User: The target is a HEPN domain-containing protein from Marinifilaceae: MAKKKNKDSNYQFAIEIADGFYQSGLSIANHSHEDKSDRGYIWIPPGVVNFSFATELLLKATIFYDLKKKPWGHKLYDLYKSLSTETRLKIEEAYKLHKKENEAVESLPAYKIIIRVGEDNSDHSQETNVDEIKNLLEIHSESFENWRYIHEFGEEGYCYEFDFKAMDAFYKAIQDILRIFLKEEKMSFGMKRV

The starting minibinder is: GIKLRALIVMLKPDDDGDLELWIFVFKIEDGELRVVPIIINADNPDDEEFIVPSDDGDDKIRVIIRPDDDGKIKVKVKNDDGEEKTVTVKVDR

Predicted structure:
Amino acid sequence: MAKKKNKDSNYQFAIEIADGFYQSGLSIANHSHEDKSDRGYIWIPPGVVNFSFATELLLKATIFYDLKKKPWGHKLYDLYKSLSTETRLKIEEAYKLHKKENEAVESLPAYKIIIRVGEDNSDHSQETNVDEIKNLLEIHSESFENWRYIHEFGEEGYCYEFDFKAMDAFYKAIQDILRIFLKEEKMSFGMKRV
Amino acid sequence: GIKLRALIVMLKPDDDGDLELWIFVFKIEDGELRVVPIIINADNPDDEEFIVPSDDGDDKIRVIIRPDDDGKIKVKVKNDDGEEKTVTVKVDR
Repeated sequence: MAKKKNKDSNYQFAIEIADGFYQSGLSIANHSHEDKSDRGYIWIPPGVVNFSFATELLLKATIFYDLKKKPWGHKLYDLYKSLSTETRLKIEEAYKLHKKENEAVESLPAYKIIIRVGEDNSDHSQETNVDEIKNLLEIHSESFENWRYIHEFGEEGYCYEFDFKAMDAFYKAIQDILRIFLKEEKMSFGMKRV
Repeated sequence: GIKLRALIVMLKPDDDGDLELWIFVFKIEDGELRVVPIIINADNPDDEEFIVPSDDGDDKIRVIIRPDDDGKIKVKVKNDDGEEKTVTVKVDR
């Protein structure tokens, strides 16, 4: 059994698993939209964590198909930056289209969440133009880790943001590029079988 | 007194598609965590002030809403002891 074929099927499997985390994140965020109680906030951290991990899995798969190398790390922006320039340009183009489409849809449950905790009185909020993927990912790069432990307080406050609408557009943009890569692999695989 | 623990702010559409800003104020009162939601219109925000009194009425938390001309909403939350937390939200669809 060839190790390169095993790695290909691992990332095809990762793409399927990412869909599970992505759909779970959306379903959880919908609970936040529907919950009108004083506990409506409790759905946000698990929604963010599932969504962020789904995005990480897709970025890792994209790195593998783009560059044929093993992806490393959890920071979304670092993963994105490791892609080829050609692949990043394709993702950026797809992101702009999906972001425009998502702006016309009222069905996404939460647009932006900001958590402010700690003893520090300073405003650490970020005012970021998420039309650019660089800015989107700089804010969201560590969401998988940060949002699991939001209950841990120190003397220094923190401020975490998550923009579901923009991150959904980014996720869909990655999906579009992955579909292209997977179609190309099927053509290459078919030729090999001759 | 009332200790100000945390602030969560959330933009989400209402049933009509208008944007709301939900402000969850986390306070410690008598050793217990309490969460009070405050909801404002994010599409047409006004200067507003909300008072969240303690159960016994001796203390309060003040929530101050200050929109600007750049589509941002500043939310400041203060208790009577000078603790405060501030969040600035850019409102975009």

Model: Every structure here is predicted, and every binding outcome is computed from those models rather than measured.

User: My first binder variant has V35→T, P37→D and R93→L. V35 touches target Y41, P37 touches target D38, and R93 bonds with target E106 and K165. Is it predicted to bind tighter or looser?

Model: Looser, so the starting design remains the parent sequence. T35 only grazes target Y41, D37 puts a negative charge beside target D38, and L93 trades a salt bridge for packing on target A110 and K112. Any of these could contribute.

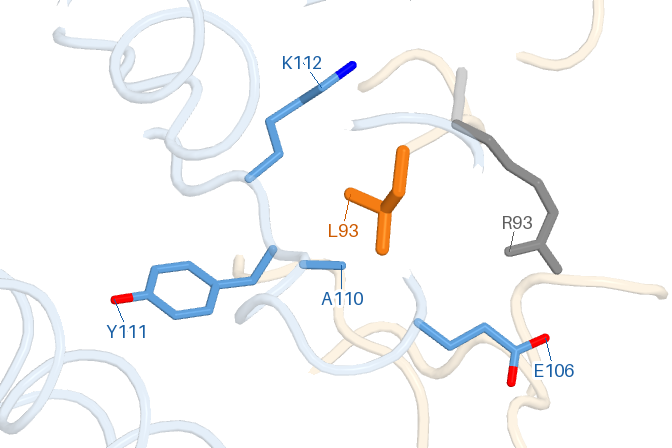
R93→L near target E106, A110 and K112, with the old side chain gray, the new one orange and target residues blue. Throughout, dashed lines are the polar contacts of just the one model drawn; some don't hold up in repeat predictions, and the text doesn't count them.

User: Would I8→K, P13→Y and G17→L leave predicted binding unaffected? I8 rests on target Y41 and I115, P13 on target H33 and Y111, and G17 brushes target E106.

Model: No, it drops sharply. The variant has no reliable placement, so its contacts are unknown. Burying lysine's charge in a hydrophobic patch is one plausible cause.

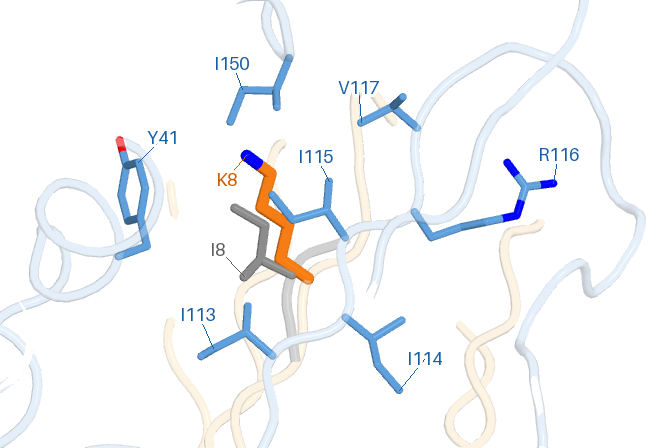
I8→K, laid onto the parent's pose, near target Y41, I113 and I115.

User: I only have budget for predicted improvements. Do R5→Y, V9→A and T86→N qualify? R5 touches target F153, V9 pairs backbones with target I114, and T86 touches target D123.

Model: They don't; predicted binding is about flat, and the parent sequence stays. Y5 and N86 hydrogen-bond to the backbones of target H151 and N121, respectively. A9 keeps its pairing, probably because that bond uses only main-chain atoms.

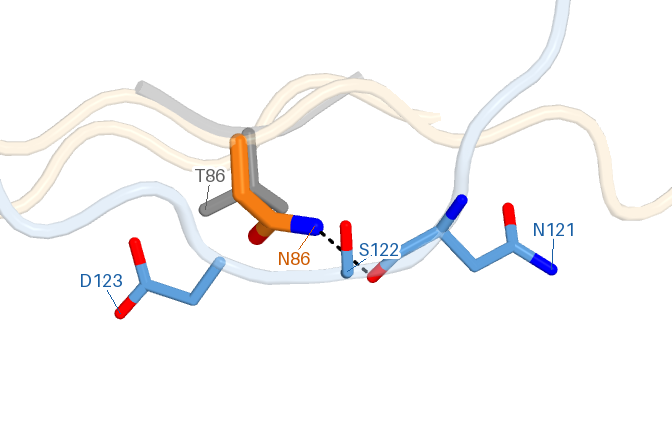
T86→N beside target N121, S122 and D123.

User: L19 packs against target Y111, and F24 against target D38, G40 and Y41. Do L19→I and F24→N bring stronger modelled binding?

Model: No, it weakens. I19 makes no lasting contact, and N24 hardly reaches target D38 and Y41. Both swaps appear to sacrifice packing, one by moving a branch and the other by removing a ring.

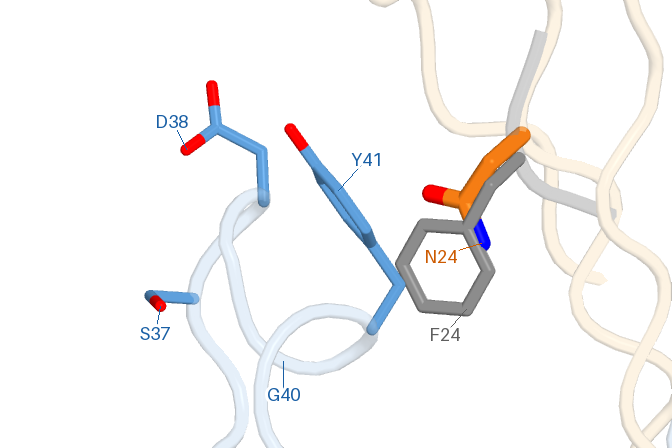
F24→N beside target D38, G40 and Y41.

User: Are G17→K and R93→E expected to tighten or loosen binding? G17 grazes target E106, while R93 salt-bridges it and bonds through its backbone to target K165.

Model: They loosen it in the model. Neither new residue holds a target contact. Reversing the charge at binder position 93 plausibly costs the attraction to target E106, though K17 may also matter.

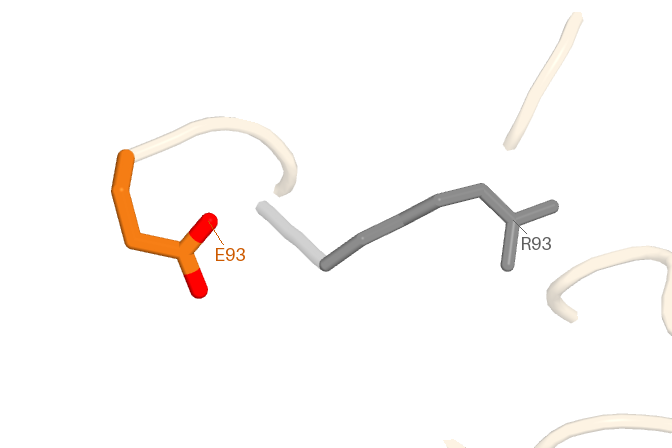
R93→E, with the old binder laid onto the new pose and no target residue close enough to draw.

User: Is it true that P13→T and K85→R leave computed binding unaffected? P13 sits against target H33 and Y111, and K85 bonds to the backbone of target G118.

Model: Yes, essentially, and neither is kept. T13 loses proline's packing but retains its backbone bond to target H33. R85 keeps its bond and adds packing on target G118 and E119, but nears the positive target R116. Gains and losses may cancel.

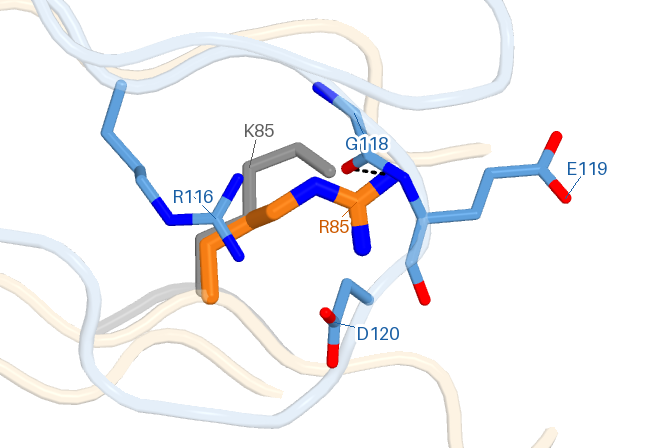
K85→R near target R116, G118 and E119.

User: F24 lies on target D38, G40 and Y41, and E84's backbone bonds to target N121. Do the predictions justify spending on F24→W with E84→R?

Model: They do; predicted binding goes up, and this becomes the parent sequence. W24 covers target G40 and Y41 and reaches target I44, while R84 merely brushes target D120. The larger ring probably fills this hydrophobic patch better, although the swaps are not tested separately.

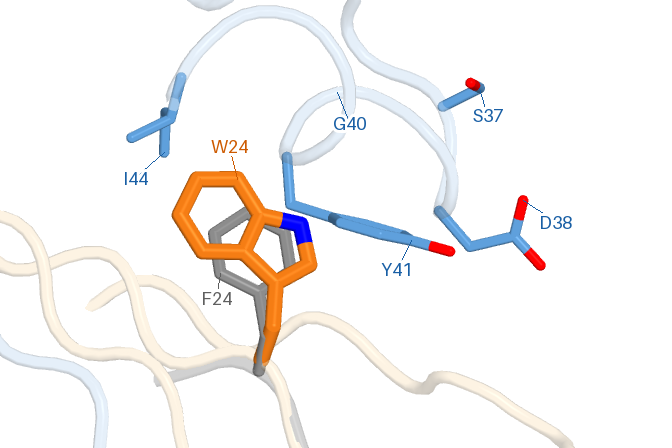
F24→W against target G40, Y41 and I44.

User: Do R5→P, L11→D and K12→Y strengthen predicted binding? R5 touches target F153, L11 pairs backbones with target Y111 and K112, and K12 contacts target H33 and A110.

Model: No, it weakens greatly. The binder shifts and its strand pairing slips by a residue: L7 now pairs with target I115, V9 with target I113, and D11 with target A110 and Y111. Y12 settles around target H33, and P5 loses contact. Proline and aspartate both suit strands poorly, which may explain the slip.

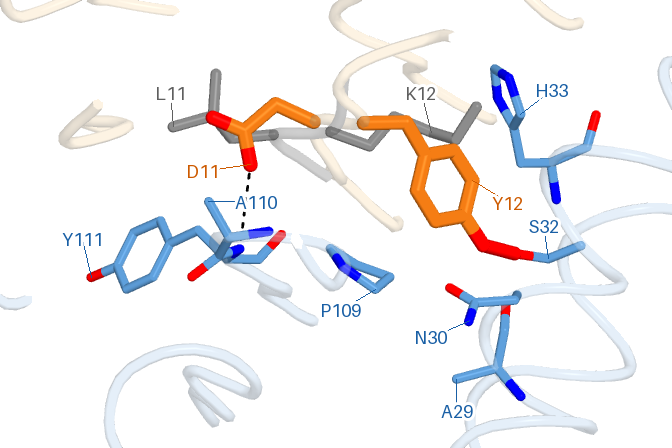
K12→Y and L11→D near target H33, P109 and Y111.

User: Next are K12→A and R34→K. K12 hydrogen-bonds to target H33 and touches target A110; R34 has no stable contact. Is modelled binding tighter or looser?

Model: Tighter, and both swaps join the parent sequence. A12 only skims the target, and K34 stays uninvolved. Binder M10 gains target H33 while losing target I44, and binder R5 and A6 engage target G118 and V117. A small residue at position 12 may let the strand settle closer.

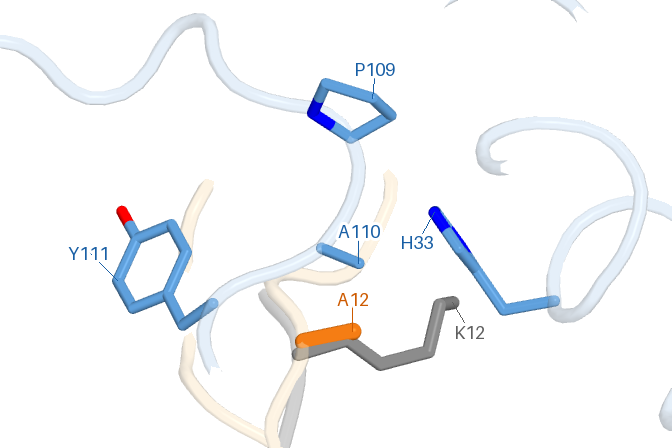
K12→A near target H33, A110 and Y111.

User: Would L11→V, A12→R and E83→T leave expected binding unchanged? L11 pairs with and packs against target Y111 and K112, A12 skims target H33 and nearby residues, and E83 grazes target N121.

Model: No, it is expected to drop. V11 keeps the pairing but stops packing on target K112, and T83 loses contact. R12 bonds to the backbone of target H33 but approaches the positive target K36, while binder M10 loses target S32 and H33. Crowding and repulsion are possible causes.

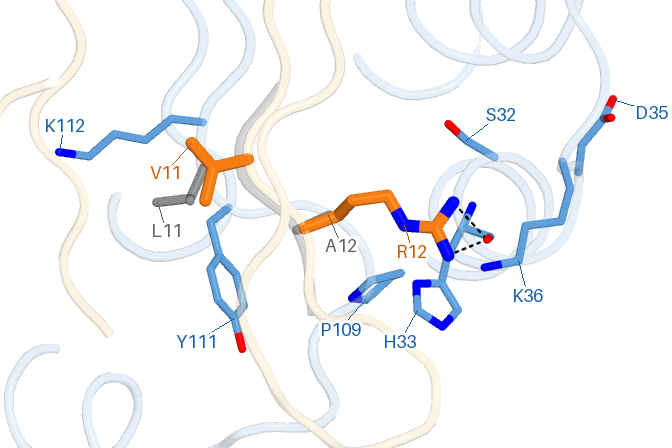
A12→R and L11→V near target H33, K36, Y111 and K112.

User: R5 contacts target G118 and F153, W22 leans on target H33, and F26 on target Y41. Does a variant with R5→E, W22→D and F26→L qualify as a predicted improvement?

Model: It qualifies; computed binding rises, making it the parent sequence. E5 retains the backbone pairing with target G118, L26 still meets target Y41, and D22 hydrogen-bonds to target H33. Binder E20 now touches target H33 and salt-bridges target K36. Acidic side chains seem to suit that polar, basic corner, though no single swap can be credited.

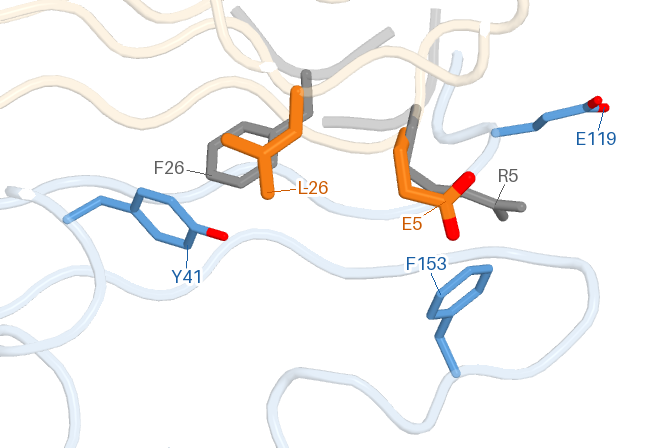
R5→E and F26→L with target Y41, E119 and F153.

User: Do K72→R, T86→V and V89→I bring stronger predicted binding? K72 brushes target E127, T86's backbone bonds to target R116, and V89 scarcely reaches target K112, I114 and E127.

Model: Yes, stronger binding is predicted, and all three enter the parent sequence. V86 keeps the backbone bond and packs against target D123, I89 rests on target K112 and I114, and R72 remains marginal. Closer packing along the strand carrying V86 and I89 is the likely benefit.

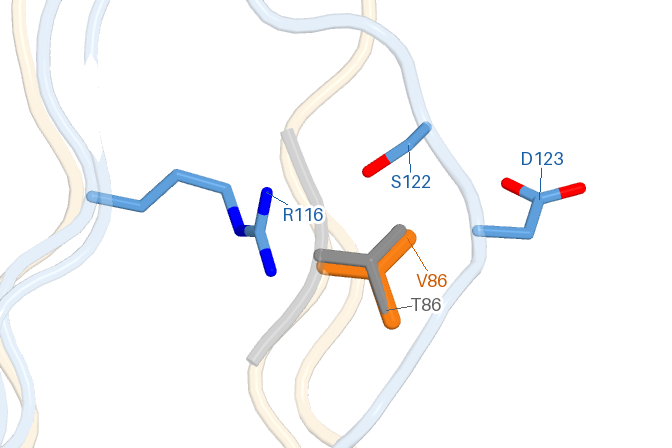
T86→V near target R116, S122 and D123.

User: T88 touches target S125, and I89 touches target K112 and I114. With T88→N and I89→E, is computed binding tighter or looser?

Model: Looser. N88 hardly meets target S125. E89 gains a salt bridge to target K112 but lies near the negative target E161. The bridge apparently cannot offset that repulsion and the reduced packing.

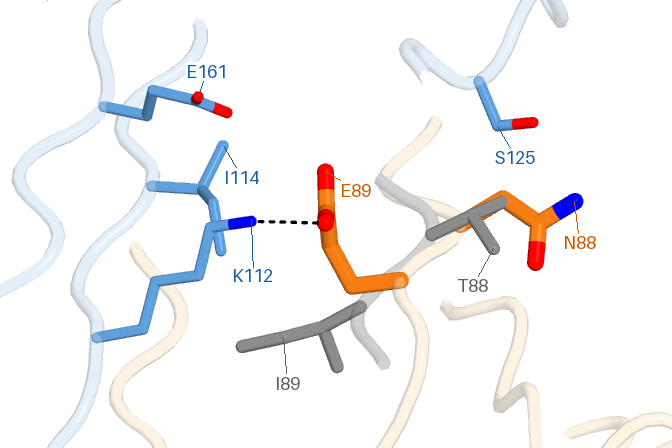
I89→E and T88→N with target K112, I114, S125 and E161.

User: Is modelled binding indifferent to P13→S and V86→S? P13 packs against target Y111 and V86 against target D123, and their backbones bond to target H33 and R116, respectively.

Model: No, it falls. S13 preserves its contacts and adds backbone pairing with target P109. S86 hydrogen-bonds to target D123 but loses the bond to target R116. That loss, or serine's greater flexibility, may be responsible.

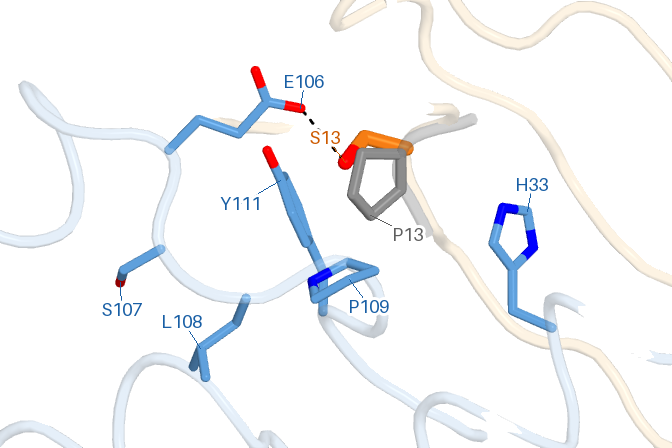
P13→S near target H33, P109 and Y111.

User: A12 touches target H33, L26 touches target Y41, and V35 touches target D38 and Y41. Going by the predictions, do A12→E, L26→V and V35→M earn a place in my budget?

Model: They don't; expected binding goes down. E12 bonds with target H33 and K36, and M35 keeps valine's partners. However, V26 loses target Y41, and binder M10 and E20 come off target H33. A longer residue at position 12 may again displace its neighbours, and valine looks too short at 26.

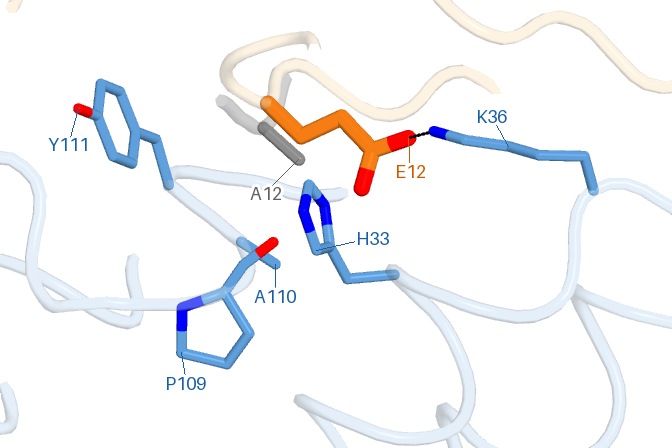
A12→E near target H33 and K36.

User: Do E20→Y and K90→N give stronger computed binding? E20 touches target H33 and salt-bridges target K36, while K90 lies against target E127.

Model: No, it is far weaker. Y20 still touches target H33 but cannot form the salt bridge. N90 keeps target E127 and adds a backbone bond to target K112, while binder V86 and R93 lose their backbone bonds to the target. Removing charges that complement the target probably contributes.

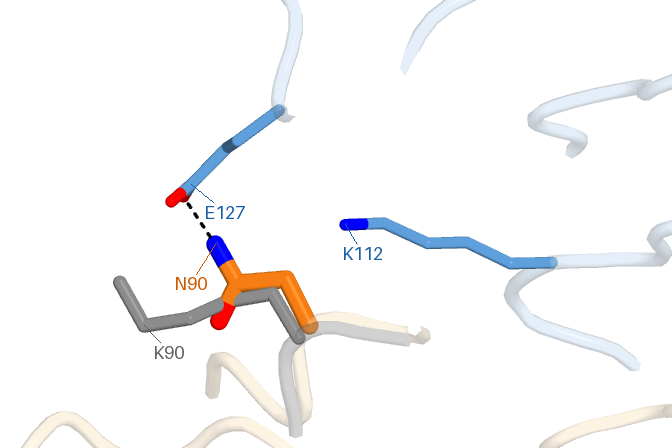
K90→N with target K112 and E127.

User: What about A6→L, V86→A and I89→L? A6 touches target V117, V86 contacts target R116 and D123, and I89 rests on target K112 and I114. Is the prediction tighter or looser?

Model: Much looser. L6 still touches target V117, but A86 loses the backbone bond to target R116, and L89 only grazes target I114. Valine and isoleucine favor strands, so replacing both may cost shape as well as packing.

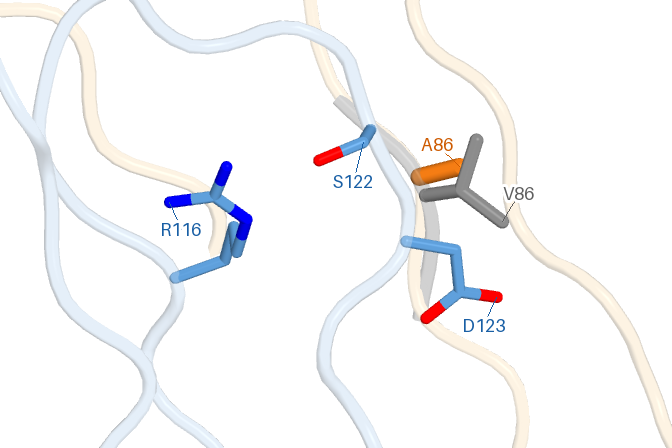
V86→A near target R116, S122 and D123.

User: Which design comes out best overall?

Model: The current parent sequence, predicted to bind far better than the start. It carries R5→E, K12→A, W22→D, F24→W, F26→L, R34→K, K72→R, E84→R, T86→V and V89→I: GIKLEALIVMLAPDDDGDLELDIWVLKIEDGELKVVPIIINADNPDDEEFIVPSDDGDDKIRVIIRPDDDGRIKVKVKNDDGERKVVTIKVDR

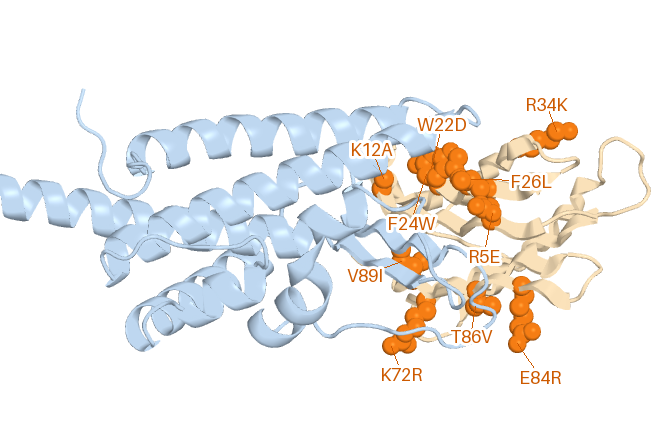
The whole final complex, with the target pale blue, the binder pale orange and side chains that differ from the start as orange spheres.

User: What does this target want from a binder?

Model: The predictions favor a binder strand, positions 5 to 11, that pairs backbones with target Y111 to G118 and offers hydrophobic side chains at 8, 10 and 11. They favor a small residue at 12, apparently leaving room around target H33, and acids at 20 and 22 facing target H33 and K36.

Around target Y41 and I44, the models prefer a large aromatic at binder position 24, supported by L26 and V35. On the binder's other main contact strand, they prefer branched V86 and I89 for target D123, K112 and I114, with K90 and R93 retained.

They disfavor charges at binder positions 8, 11 and 89, long side chains at 12, smaller ones at 24, 26 and 86, an acid facing target D38, and losing E20's salt bridge. Because every variant combines swaps, these preferences are inferences. In these models, a new salt bridge often fails to help when packing is lost alongside it.